The binder covers a largely helical surface of a DUF2513 domain-containing protein from Pseudomonas, where glutamates and an arginine lie among leucine, tryptophan and other uncharged residues. The binder is a nanobody (VHH), and each candidate is made from the best design so far, the incumbent, and compared with it. Both the structures and the effects on binding are computed, and neither has been tested by experiment.

Target: MFRDLKLVKRVLIWLEENSPLSGVRRDELREGLLVTVSDSASFDYQLDLLTGGGFVRREPSLAGSDCFKLTWSGHDLLDRLNKES

Starting nanobody: EVQLVESGGGLVQPGRSLTLSCAASGFNISYVTMGWYRQAPGKQRELVAAISVRRTNYADSVKGRFTISRDNAKNSIYLQMNSLRPEDTALYYCALLERTRYRRGPFEVIYWGQGTQVTVSS

Numbering runs sequentially along each chain and follows no antibody scheme. At the start, the binder's CDR1 loop lies against target W14, E28, E31, G32 and L34. CDR2 meets target N18 and P20, while CDR3 touches target L34 and forms salt bridges to R10 and E17.

## Candidate 1: position 31

On this prediction, Y to K at position 31 would make binding weaker. In CDR1, lysine keeps the tyrosine's backbone hydrogen bond to target W14 and its packing against E28 and E31, and adds a salt bridge to E28. Binder F27, however, loses target L34. An aromatic ring may seat this loop better than a flexible, charged chain does.

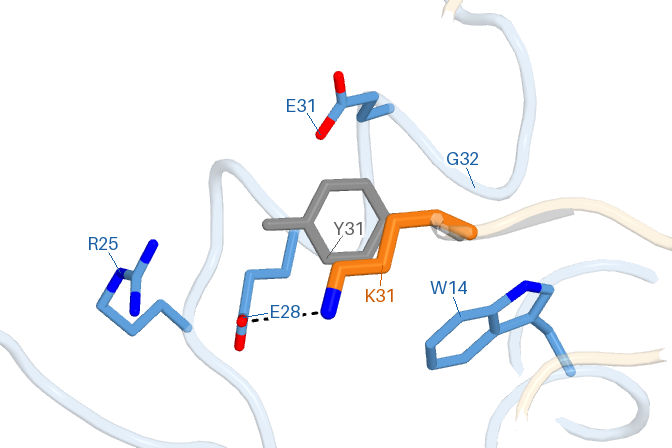
Y to K at position 31 beside target W14, E28 and E31, with the old side chain gray, the new one orange and target residues blue. Throughout, dashed lines are the polar contacts of just the one model drawn; a bond that most other predictions lack is treated as absent in the text.

## Candidate 2: positions 32, 53 and 100

When V to N at position 32, V to Y at position 53 and T to Y at position 100 enter the binder, predicted affinity falls sharply. In the incumbent, V32 rests on target G32 and L34, V53 rests on target N18, and T100 grazes target K9 and I13. The candidate, altered in all three CDRs, cannot be placed reliably, and no single mutation can be blamed.

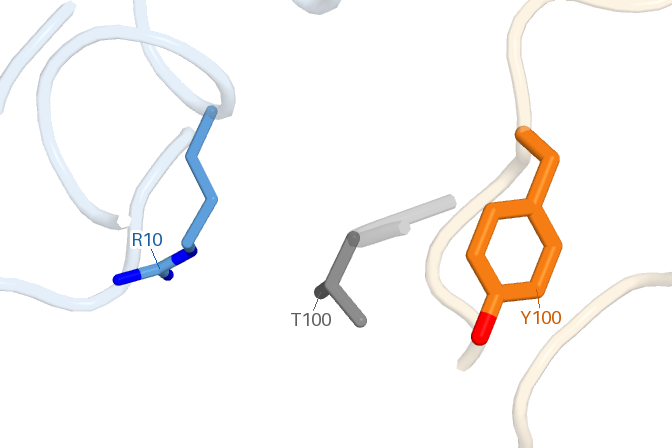
T to Y at position 100 near target R10, with the candidate laid onto the incumbent's pose.

## Candidate 3: position 101

For R to H at position 101, the computed verdict is neutral for binding. This CDR3 arginine only brushes target N82 and S85, and histidine meets target I13 and N82 just as lightly, so there seems little to lose. Binder R54 gains a hydrogen bond to the backbone of target S19, but the starting design remains the incumbent.

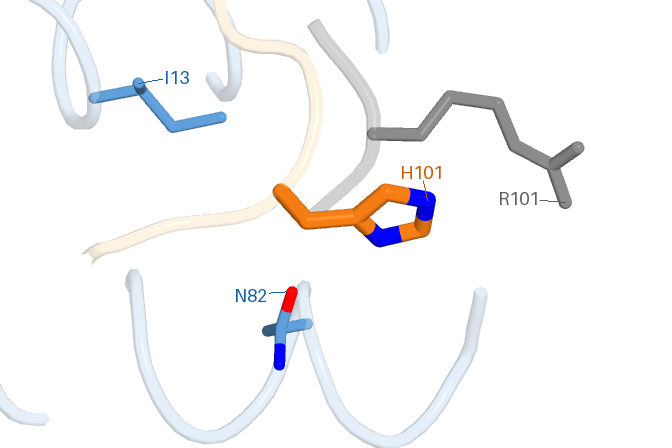
R to H at position 101 near target I13 and N82, with the old binder laid onto the new pose.

## Candidate 4: position 99

With R to P at position 99 introduced, modeled affinity rises. The arginine's packing and salt bridge with target E17 give way to faint contact with I13, W14 and N18. Meanwhile binder R101 gains packing against target I13 and L78 and a salt bridge to E16. Proline restricts the backbone and may steer CDR3 into this arrangement. The mutation is carried forward.

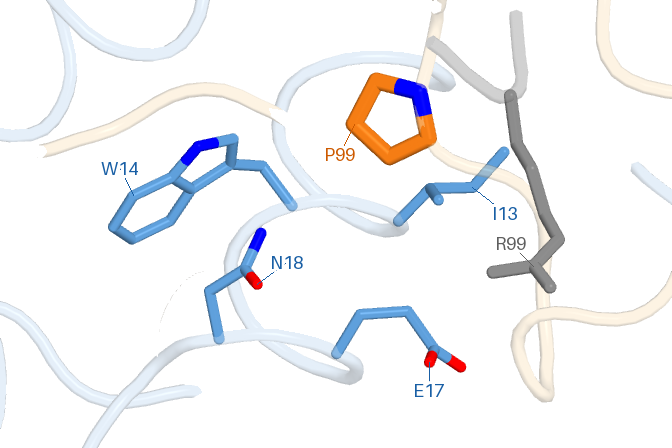
R to P at position 99, with target I13, W14, E17 and N18.

## Candidate 5: position 101

With R to F at position 101, predicted binding trails far behind the incumbent's. The arginine now lies against target I13, L78 and N82 and bridges to E16 and D79. Phenylalanine keeps only I13, having no charge to offer the carboxylates. Target E17 also changes partners, losing binder Y102 and R103 and gaining S52 and R55, which apparently fails to compensate.

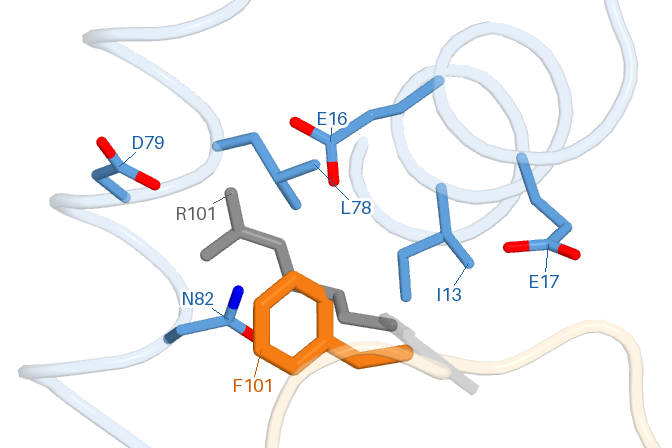
R to F at position 101, with target I13, E16, L78, D79 and N82.

## Candidate 6: position 98

In terms of predicted binding, E to Q at position 98 is a step backward. The CDR3 glutamate lies against target R10 and forms a salt bridge with it, whereas glutamine hardly reaches it. Because the two side chains are nearly the same size, the missing charge is the likely cause.

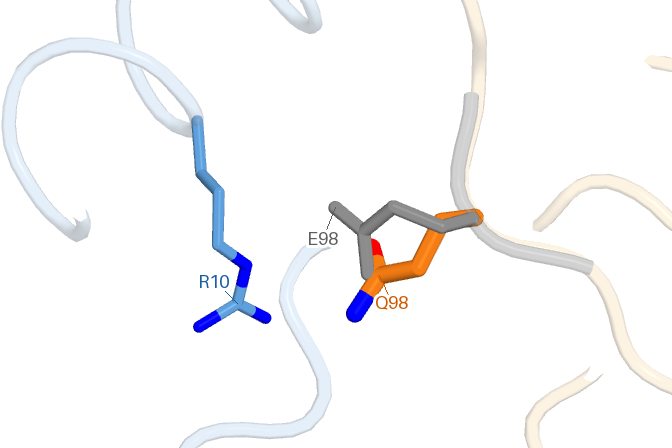
E to Q at position 98, with target R10.

## Candidate 7: positions 52, 101 and 103

Together, S to G at position 52, R to I at position 101 and R to K at position 103 are predicted to make binding much weaker. Position 52 loses its light touch on target N18. Binder I101 keeps only a trace of contact with target I13, and K103 skims target E16 and E17 where arginine bridged to E17. Binder T100 gains target R10, while F27 loses target L34. The lost salt bridges plausibly matter, though the mutations are not separated.

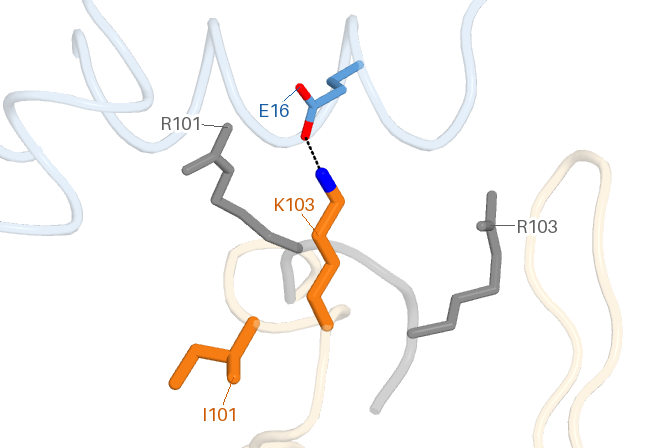
R to I at position 101 and R to K at position 103 near target E16, with the old binder laid onto the new pose.

## Candidate 8: position 101

When R to K at position 101 goes into the binder, computed affinity falls steeply. Lysine retains the charge but holds none of the arginine's contacts, including the bridges to target E16 and D79. Binder F27, V32 and Y102 also lose contacts, although Y31 gains a hydrogen bond to target E28 and P99 settles against target L33. Charge alone seems insufficient here, perhaps because arginine's broad, flat guanidinium can both pack and span the carboxylates.

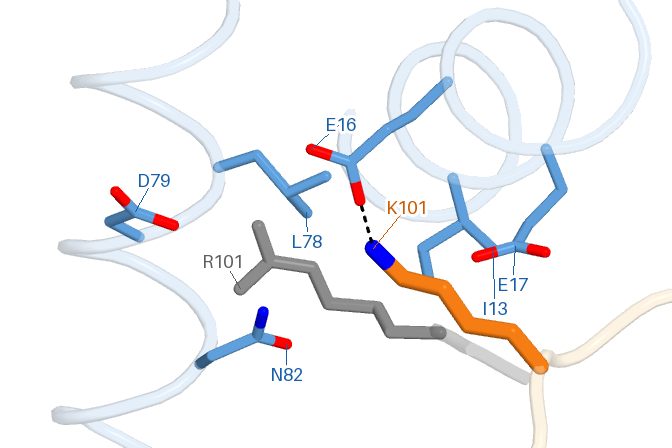
R to K at position 101, with target I13, E16, L78, D79 and N82.

## Candidate 9: positions 96, 101 and 103

For L to I at position 96, R to D at position 101 and R to G at position 103, the modeled verdict is strongly destabilizing for binding. The incumbent's L96 rests on target L34, and its two arginines pair with target E16, E17 and D79. No dependable pose emerges for the candidate, so repulsion between binder D101 and these acids is only a possibility.

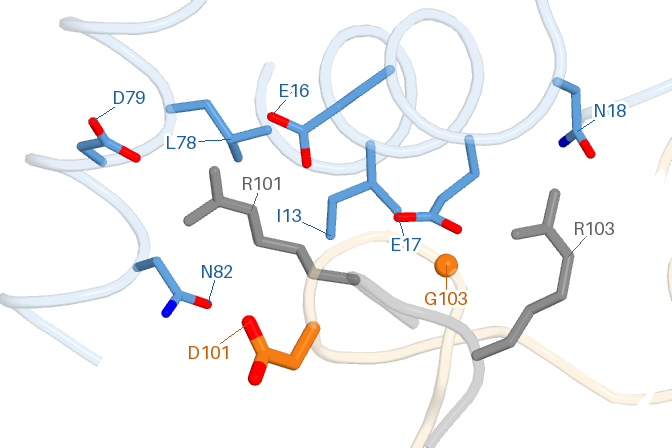
R to D at position 101 and R to G at position 103 near target E16, E17 and D79, with the candidate laid onto the incumbent's pose.

## Candidate 10: position 53

With V to I at position 53 introduced, expected affinity falls. The longer CDR2 side chain keeps target N18 and also reaches W14, but the backbone hydrogen bond between binder Y102 and target E17 disappears. The extra bulk may disturb the fit of CDR3.

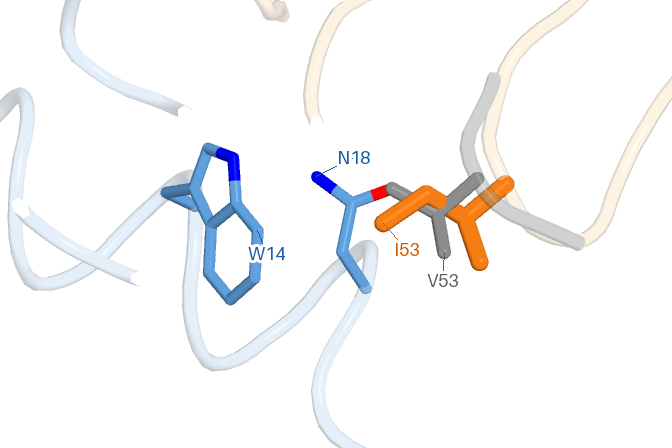
V to I at position 53, with target W14 and N18.

## Candidate 11: positions 31, 99 and 102

With Y to F at position 31, P to R at position 99 and Y to D at position 102, predicted binding surpasses the incumbent's. Binder F31 preserves the tyrosine's contacts, and the restored R99 only grazes target I13 and E17. Position 102 exchanges a backbone hydrogen bond to target E17 for a hydrogen bond to N82. Binder R101 gives up target I13, E16 and L78, which suggests that CDR3 rearranges. The contacts do not readily explain the gain, and the credit belongs to the set. All three mutations are carried forward.

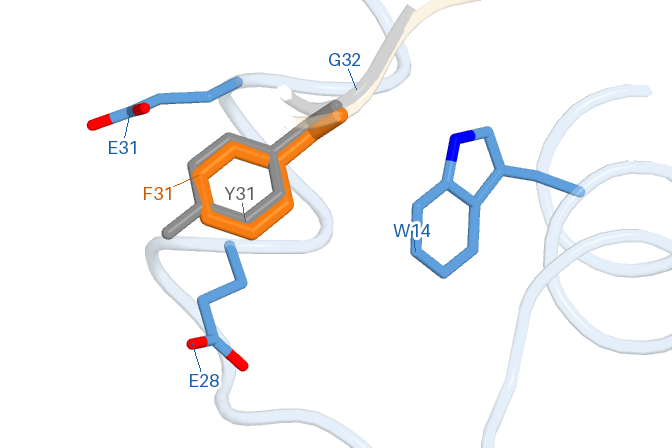
Y to F at position 31, with target W14, E28, E31 and G32.

## Candidate 12: position 98

In terms of modeled binding, E to S at position 98 is a step back from the new incumbent. Short, neutral serine loses the salt bridge to target R10 and finds no lasting contact in its place. As with glutamine, the result points to a need for negative charge.

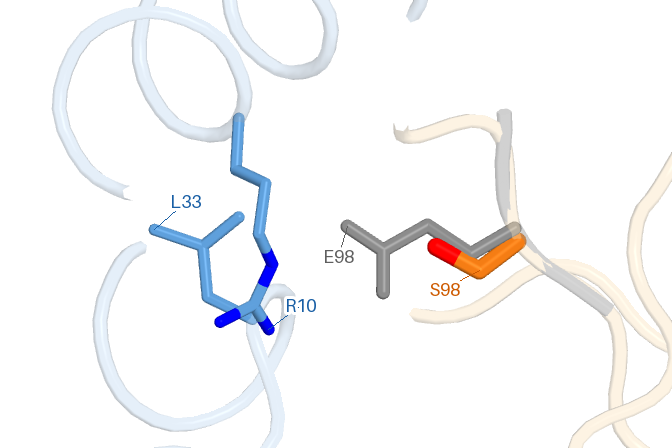
E to S at position 98, with target R10 and L33.

## Candidate 13: position 54

On this prediction, R to F at position 54 would weaken binding. The CDR2 arginine lies against target N18, and phenylalanine covers both N18 and P20. Broader packing brings no benefit here, and the contacts leave the loss unexplained.

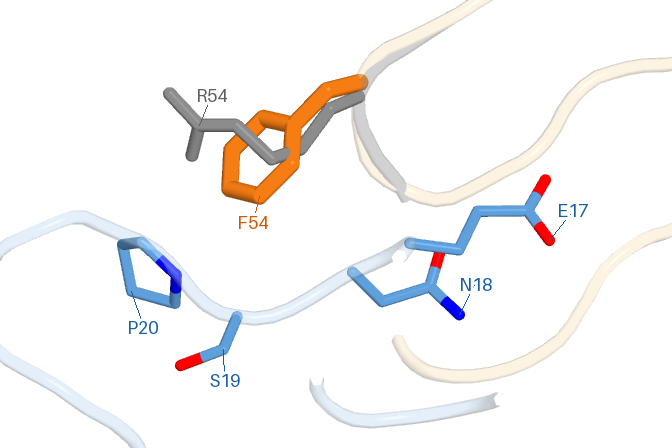
R to F at position 54, with target E17, N18, S19 and P20.

## Candidate 14: position 52

When S to T at position 52 enters the binder, predicted affinity holds. Serine lightly touches target E17 and N18, while threonine sits more firmly against E17. This CDR2 site appears to tolerate the added methyl group without profiting from it, and the incumbent keeps serine.

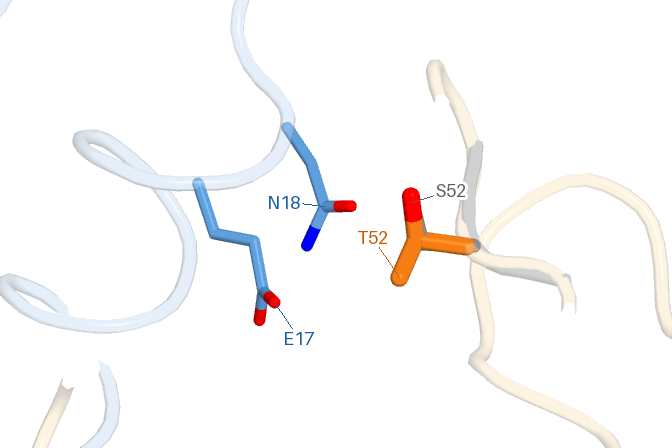
S to T at position 52, with target E17 and N18.

## Candidate 15: positions 31, 99 and 101

For F to Y at position 31, R to P at position 99 and R to P at position 101, the computed verdict is a large loss of binding. Position 31 keeps its contacts and position 99 stays marginal. Binder P101 rests on target I13 but lacks the arginine's backbone hydrogen bonds to K9 and S85. Two nearby prolines may constrain CDR3 unfavorably, although the effect of each is unknown in this setting.

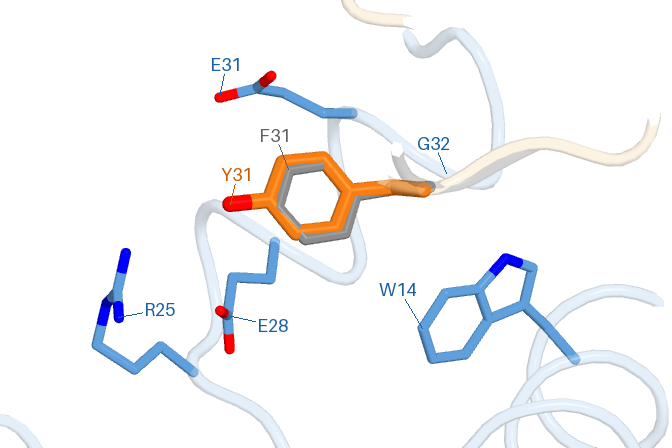
F to Y at position 31, with target W14, E28 and E31.

## Candidate 16: position 99

With R to L at position 99 introduced, modeled affinity drops. Leucine presses against target I13 and E17, which arginine only brushes, so lost contact is not the explanation. A nonpolar group may be a poor neighbor for the target's E17 carboxylate when held this close.

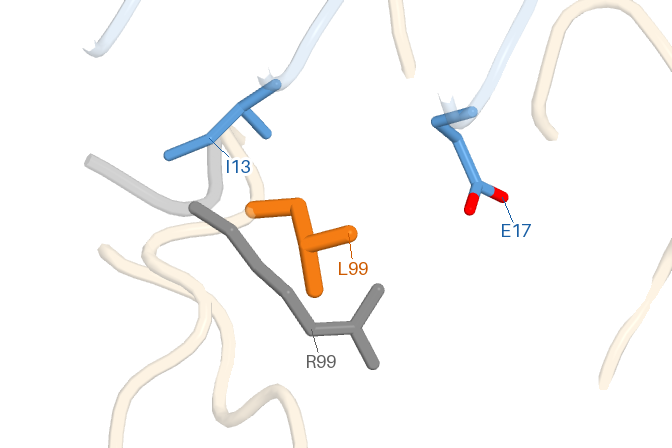
R to L at position 99, with target I13 and E17.

## Candidate 17: position 104

With R to D at position 104, predicted binding exceeds the incumbent's. Arginine has no persistent target contact, and aspartate merely grazes target N82, so direct contacts explain little. An acid may ease repulsion within the arginine-rich CDR3 and help it hold its bound shape. The mutation is carried forward.

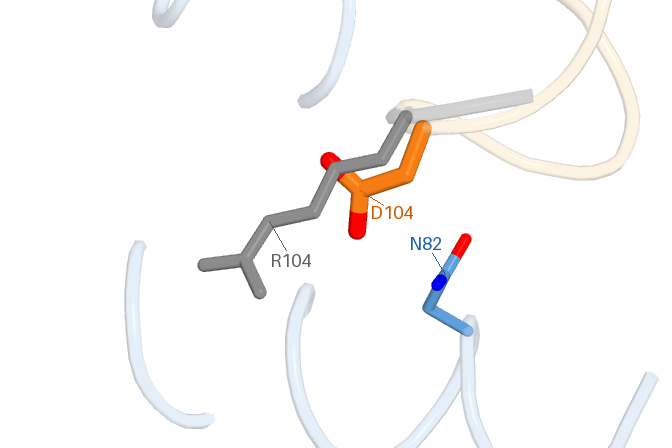
R to D at position 104, with target N82.

## Candidate 18: position 101

In terms of expected binding, R to Y at position 101 is a step backward. Tyrosine keeps the backbone hydrogen bond to target K9 but loses the one to S85. The side chain may therefore influence how the loop sits, even where its contacts involve the backbone.

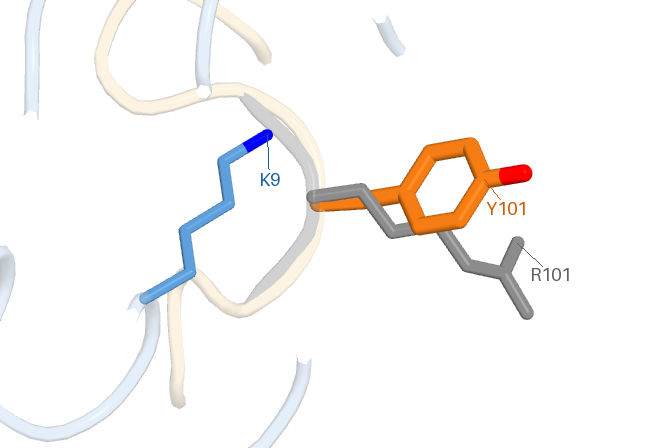
R to Y at position 101, with target K9.

## What the target favors

The best design is candidate 17, whose predicted binding is far better than that of the start and whose interface is modeled with confidence. It differs from the start by Y to F at position 31, Y to D at position 102 and R to D at position 104.

Final nanobody: EVQLVESGGGLVQPGRSLTLSCAASGFNISFVTMGWYRQAPGKQRELVAAISVRRTNYADSVKGRFTISRDNAKNSIYLQMNSLRPEDTALYYCALLERTRDRDGPFEVIYWGQGTQVTVSS

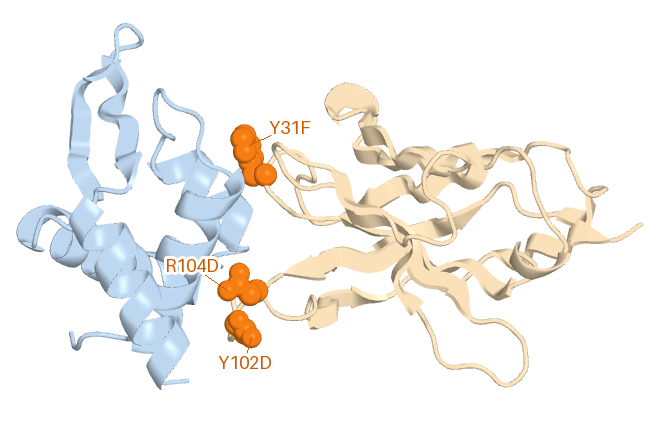
The final complex, with the target pale blue, the binder pale orange and the side chains that differ from the start as orange spheres.

The predictions favor an aromatic residue at binder position 31 against target E28 and E31, with nonpolar F27, V32 and L96 gathered around target L34. In CDR2 they favor a small hydroxyl-bearing residue at 52, valine over isoleucine at 53 and arginine over phenylalanine at 54. Together with binder R55, these cover target E17, N18 and P20.

In CDR3, the favored pattern is an acid at 98 for target R10, arginines at 101 and 103, and aspartates at 102 and 104 near target N82. The target patch of I13, L78, E16 and D79 appears to suit an arginine, which offers both packing and charge. Binder R101 fills it in an earlier incumbent, and R103 fills it in the final design, where R101 makes backbone hydrogen bonds to target K9 and S85.

The predictions weigh against neutralizing position 98, against replacing R101 once it is engaged, even with lysine, and against adding nonpolar contact at positions 53, 54 or 99 for its own sake.